The target is an N-acetyltransferase domain-containing protein, shown here as a sequence that may cover just one domain.

Target: MSVLVDDRRTGLEIGYAATDWTNPITFDDYEQAMRDWSVQTIVKNSQPIGAVYRKGDELHVSILPAWRCQWVTKGILRQLFNRKKIATQVSAGHDYMYGILERLGFKQTTGNWMVKEQNHGH

Starting nanobody, numbered sequentially along the chain like the target: QVQLQESGGGLVQAGGSLRLSCAASERISNFRAAGWFRQAPGREREFLAQINLRYDITYYAESVKDRTTISRDNAKNTVYLEMNNLNADDTGIYFCAASRRPTPPTEGGYDYWGQGTQVTVSS

Structure prediction before any mutation:
Amino acid sequence: MSVLVDDRRTGLEIGYAATDWTNPITFDDYEQAMRDWSVQTIVKNSQPIGAVYRKGDELHVSILPAWRCQWVTKGILRQLFNRKKIATQVSAGHDYMYGILERLGFKQTTGNWMVKEQNHGH
Amino acid sequence: QVQLQESGGGLVQAGGSLRLSCAASERISNFRAAGWFRQAPGREREFLAQINLRYDITYYAESVKDRTTISRDNAKNTVYLEMNNLNADDTGIYFCAASRRPTPPTEGGYDYWGQGTQVTVSS
Repeated sequence: MSVLVDDRRTGLEIGYAATDWTNPITFDDYEQAMRDWSVQTIVKNSQPIGAVYRKGDELHVSILPAWRCQWVTKGILRQLFNRKKIATQVSAGHDYMYGILERLGFKQTTGNWMVKEQNHGH
Repeated sequence: QVQLQESGGGLVQAGGSLRLSCAASERISNFRAAGWFRQAPGREREFLAQINLRYDITYYAESVKDRTTISRDNAKNTVYLEMNNLNADDTGIYFCAASRRPTPPTEGGYDYWGQGTQVTVSS
């Protein structure tokens, strides 16, 4: 069972650990880049496994490699995507998300961007 | 003053294993990251492994990930490196390093360094 927790510091550290190290940045630069983003932690079995970043209509998820195909539940998808407008990117290593997002009403637009707009007052 | 002291080096037979220890002069929970590097003669220092000491998240250099384990023991203020199936290319000086911040797996990400311990792999 995966849940969102309002723990910005843990989310930043877990998300940083999940970054692509081919062009490494310092934690300070990463933290500065994220300063205008809302950050939550994804927790499964009392373990932090990922981070959720939100700014405006944008939502992005970073998951530790060991958990990438294992974090998705109906409950967490509901917590993440219970908004009328959302734009997100599906990064390399997360191709399993395209089908899930399509079933949730997202449509692919440009490149790896997926966008949801709710057409009816749900 | 932060002091890191490596031990467990020496002569090892090819195909064998090593277990290095890195003892810290303060609680290792005061650090966010610990790592192991090595340097062969005439070469630059090479990243091997790191551990996030708060969350136990590990990361390994691709060249050694299938035979290497980094771990820690908070009670002994010690970080460990185990490496199996050694060969002559594993000969060098092995360094323990630590950082008080989350750090990339690069030499420049670490502020505190041990003096190194020699590992020599013979056939």

The site centres on a helical stretch of the target bearing Thr10, Glu13, Ile14, Tyr16 and Ala17. Nearby lie the loop residues Trp21, Pro24 and Leu64, the strand residue Pro48, and the helical Phe27 and Asp28. The nanobody meets this surface mainly with CDR2 and CDR3, while its Arg32, in CDR1, pairs with the target's Glu13. All structures and outcomes are computed, and none has been confirmed by experiment.

## Design 1: R54P+P104R

Swapped into the starting nanobody, R54P+P104R sharply impairs predicted binding. The binder's Arg54, in CDR2, only grazes the target's Glu13, while Pro104, in CDR3, rests on the target's Trp21. The variant has no reliable pose. Adding or removing a proline could reshape either loop.

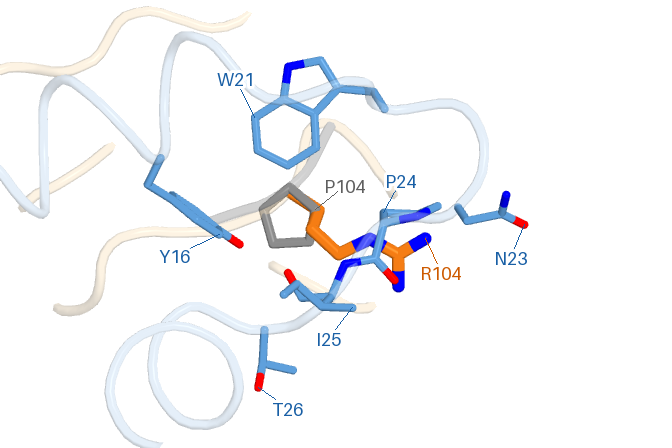
P104R overlaid on the earlier pose near Trp21 and Pro24, with the old side chain gray, the new one orange and target residues blue. The close-ups each come from a single predicted structure, whose polar contacts are dashed; only those that persist from model to model count as bonds in the text.

## Design 2: Y55H+P102Y

Predicted binding after Y55H+P102Y falls far below the running best. The binder's Tyr55 hydrogen-bonds to the target's Thr10 and lies against Glu13, Ile14 and Pro48, while its Pro102 nestles among the target's Glu13, Tyr16 and Phe27. No dependable pose emerges; histidine may cover too little surface, or tyrosine may crowd the proline's niche.

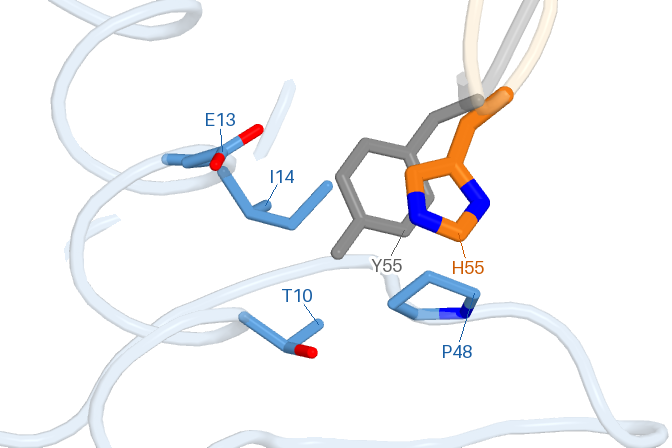
Y55H overlaid on the earlier pose beside Thr10, Glu13, Ile14 and Pro48.

## Design 3: P102Y+T106V

The model places P102Y+T106V far below the running best. The binder's Thr106 touches the target's Pro24, and valine keeps roughly its shape. Suspicion therefore falls on the bulky Tyr102, although neither mutation is tested alone and the pose is unresolved.

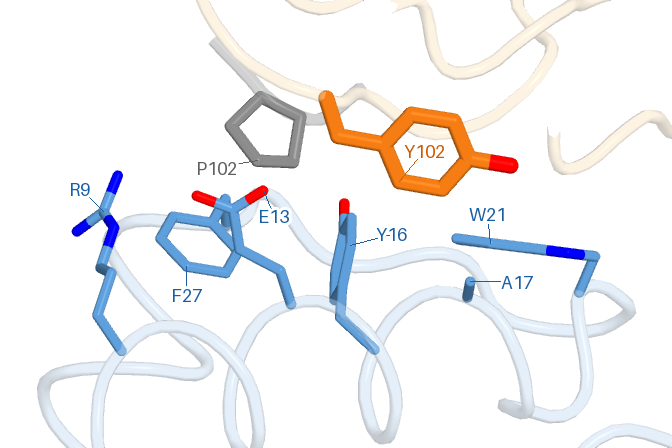
P102Y overlaid on the earlier pose among Glu13, Tyr16 and Phe27.

## Design 4: Y59D

On its own, Y59D greatly weakens predicted binding and leaves the pose uncertain. The binder's Tyr59, in CDR2, lies against the target's Trp21. A short, charged aspartate probably cannot replace an aromatic ring on that largely nonpolar surface.

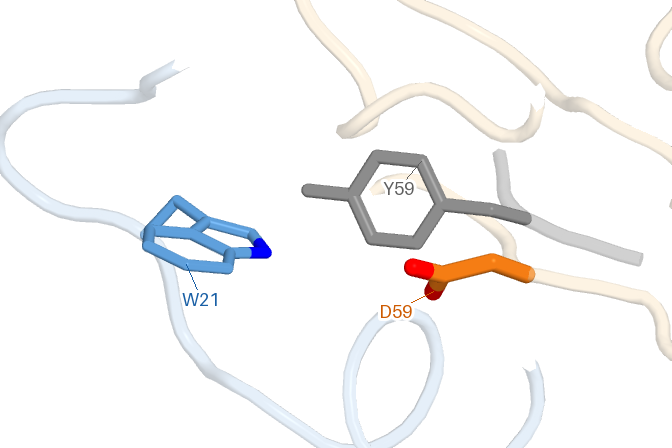
Y59D beside the target's Trp21.

## Design 5: N52K+I57F

With N52K+I57F, modelled binding drops steeply. In CDR2, Asn52 only brushes the target's Glu13, while Ile57 fits against the target's Ile14, Ala17 and Leu64. Both replacements are larger and may crowd the helix, but without a credible pose the cause remains open.

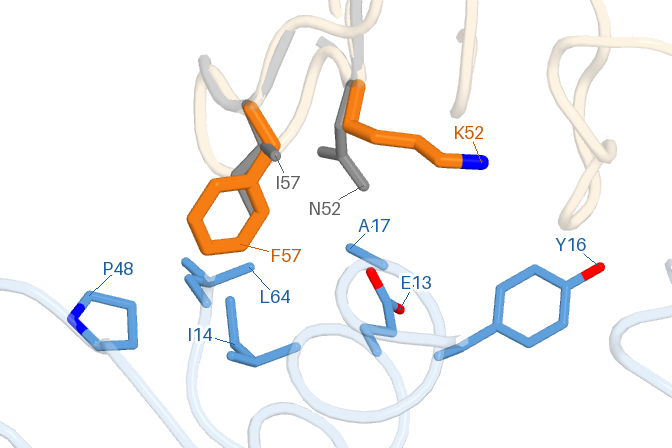
N52K+I57F overlaid on the earlier pose near Glu13, Ile14, Ala17 and Leu64.

## Design 6: Y55M+I57M

The prediction puts Y55M+I57M above the running best. The binder's Met55 keeps the target's Glu13 and Ile14 but gives up Thr10 and Pro48. Its Met57 keeps Ala17 and Leu64, trading Ile14 for Ala18 and Pro65.

Elsewhere, the binder's Arg54 now hydrogen-bonds to the target's Thr10 and forms a salt bridge with Glu13, and Pro104 reaches the target's Ile25. The flexible methionines may let the loops settle differently. Both mutations carry forward.

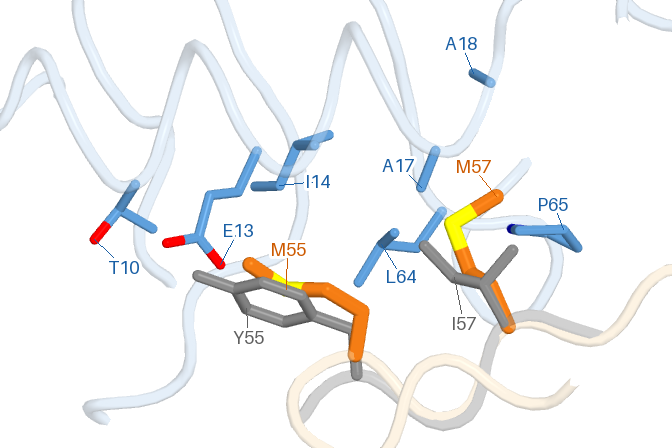
Y55M+I57M near Ile14, Ala17 and Leu64, with the old binder overlaid on the new pose.

## Design 7: Y59M+P102I

Introduced into the running best, Y59M+P102I severely impairs predicted binding, and no trustworthy pose remains. Both replacements are hydrophobic, but they remove the binder's rings from the target's Trp21 and from the niche by Tyr16 and Phe27. Shape may matter at one or both positions.

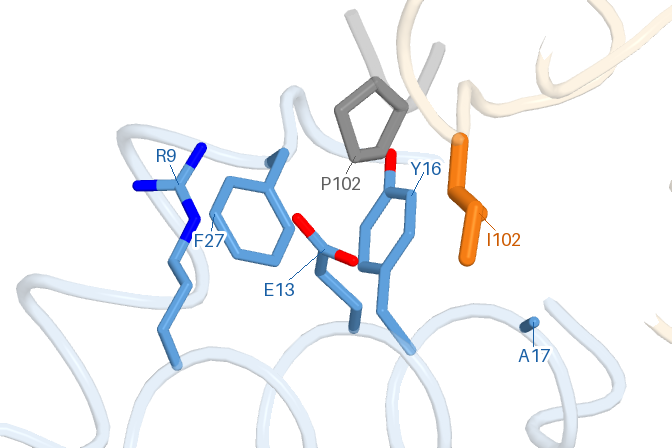
P102I among Glu13, Tyr16 and Phe27.

## Design 8: R54E+Y59G

Computed binding after R54E+Y59G moves far downward, with no settled pose. The binder's Glu54 would put a negative charge where arginine pairs with the target's Glu13, and Gly59 leaves no side chain for the target's Trp21. Either could be enough.

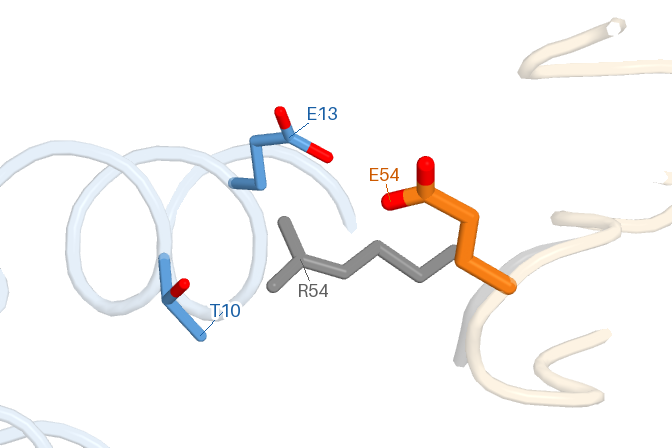
R54E overlaid on the earlier pose beside Thr10 and Glu13.

## Design 9: M57V+G108E

The model ranks M57V+G108E above the running best. The binder's Val57 retains only the target's Ala17, letting go of Ala18, Leu64 and Pro65. Position 108, in CDR3, makes no lasting contact before or after, and the salt bridge from the binder's Arg101 to the target's Asp28 disappears. These contacts do not explain the gain. Both mutations carry forward.

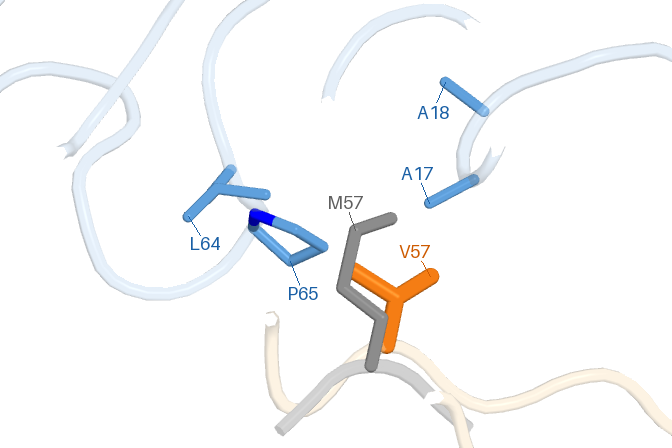
M57V near Ala17, Ala18, Leu64 and Pro65.

## Design 10: V57I+Y59H

Added to the running best, V57I+Y59H weakens predicted binding. The binder's Ile57 touches the target's Leu64 as well as Ala17, and His59 still meets the target's Trp21. The smaller, more polar ring may be a poorer partner for tryptophan, though the two mutations are not separated.

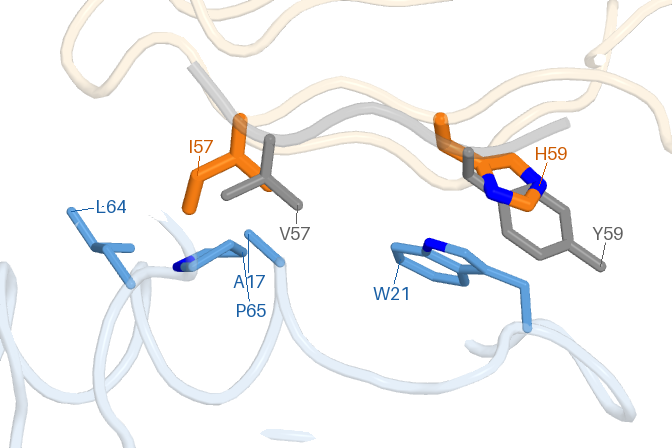
V57I+Y59H near Ala17, Trp21 and Leu64.

## Design 11: R54N

After R54N, predicted binding declines. The binder's Asn54 hydrogen-bonds to the target's Glu13, but the salt bridge and the hold on Thr10 are gone, and Pro104 loses the target's Ile25. A short, neutral amide apparently does only part of arginine's work.

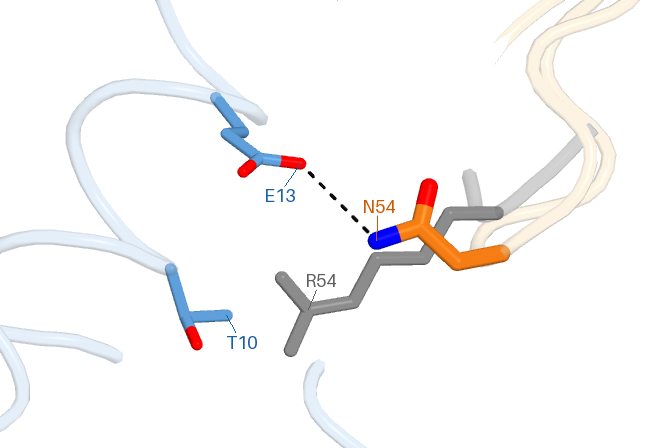
R54N beside Thr10 and Glu13.

## Design 12: R54K

The calculation places R54K below the running best. The binder's Lys54 preserves the salt bridge to the target's Glu13 but neither hydrogen-bonds to Thr10 nor lies against it. Charge alone thus seems insufficient: arginine's broad guanidinium group helps it engage both partners.

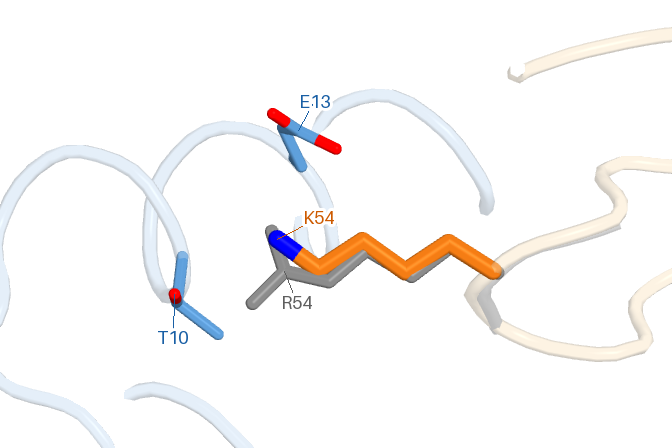
R54K beside Thr10 and Glu13.

## Design 13: P102F+P104F

Placed in the running best, P102F+P104F strongly impairs predicted binding, leaving no convincing pose. The binder's Pro102 sits by the target's Tyr16 and Phe27, and its Pro104 by Trp21 and Ile25. Phenylalanines might suit such neighbours chemically, but they need more room and lack proline's backbone restraint.

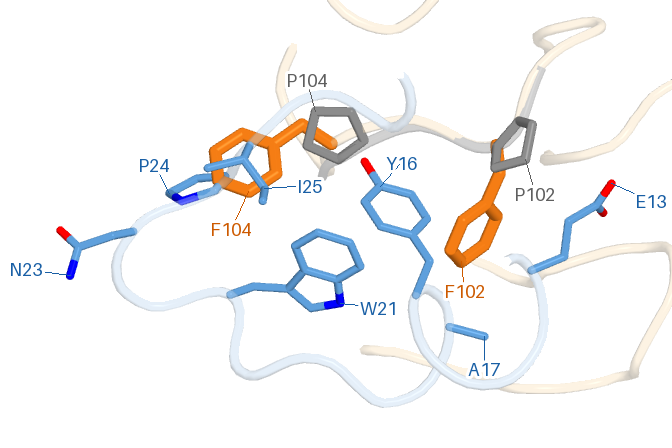
P102F+P104F overlaid on the earlier pose near Tyr16, Trp21 and Ile25.

## Design 14: M55F

Relative to the running best, predicted binding rises with M55F. The binder's Met55 by now touches the target's Glu13, Ile14 and Leu64; Phe55 keeps these and adds Pro48. The binder's Arg32 also comes to rest against the target's Glu13. A flat, nonpolar ring plausibly fills this patch better than methionine, and the mutation carries forward.

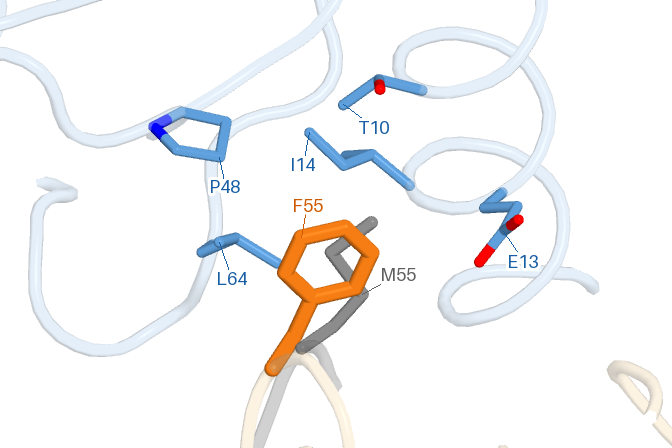
M55F among Glu13, Ile14, Pro48 and Leu64.

## Design 15: P102R+P105R

The model sets P102R+P105R far below the running best and finds no secure pose. The binder's Pro105 leans on the target's Trp21, and its Pro102 on Glu13, Tyr16 and Phe27. Long, charged arginines may fit these surfaces poorly or loosen CDR3.

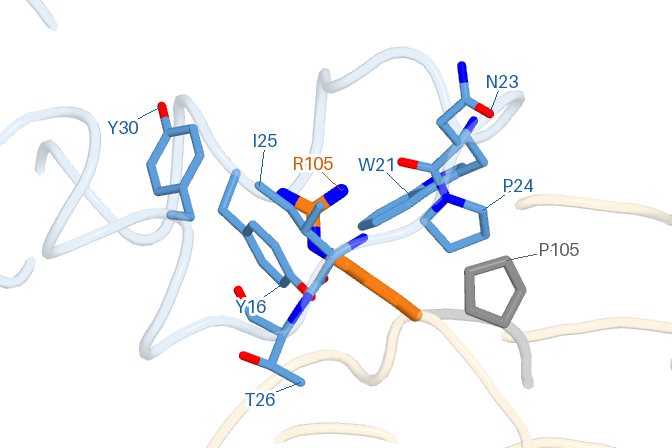
P105R overlaid on the earlier pose near Trp21 and Pro24.

## What the target wants

The best overall is design 14, which differs from the start by Y55F+I57V+G108E. Its predicted binding is far better than the start's, and its modelled interface is moderately confident.

Final nanobody: QVQLQESGGGLVQAGGSLRLSCAASERISNFRAAGWFRQAPGREREFLAQINLRFDVTYYAESVKDRTTISRDNAKNTVYLEMNNLNADDTGIYFCAASRRPTPPTEEGYDYWGQGTQVTVSS

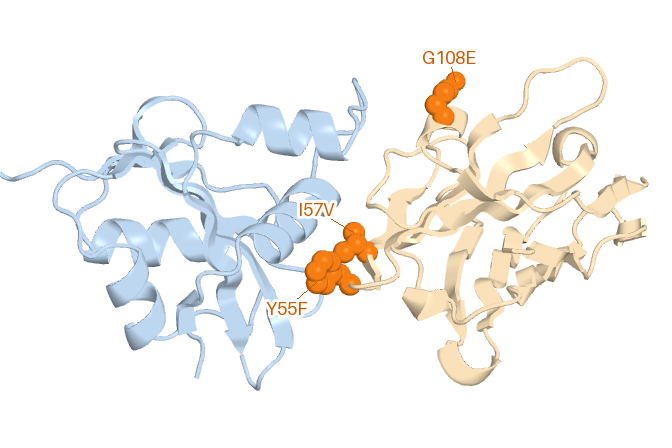
The final complex, with the target pale blue, the binder pale orange and side chains that differ from the start as orange spheres.

In CDR2, the predictions favor arginine at 54 to span the target's Thr10 and Glu13, phenylalanine at 55 for the patch around Ile14, Pro48 and Leu64, and tyrosine at 59 against Trp21. Valine serves at 57 against Ala17, although its benefit cannot be separated from that of the binder's Glu108.

In CDR3, they favor keeping Pro102 by the target's Tyr16 and Phe27, and Pro104 and Pro105 on Trp21. Every design that replaces one of these prolines fares far worse, though always with a second mutation present. The binder's Arg32–Glu13 and Arg101–Asp28 salt bridges to the target both appear in the final model, but neither is tested directly.

The predictions argue against shortening or neutralizing the binder's Arg54, putting an acid against the target's Trp21, and exchanging the CDR3 prolines for bulkier side chains.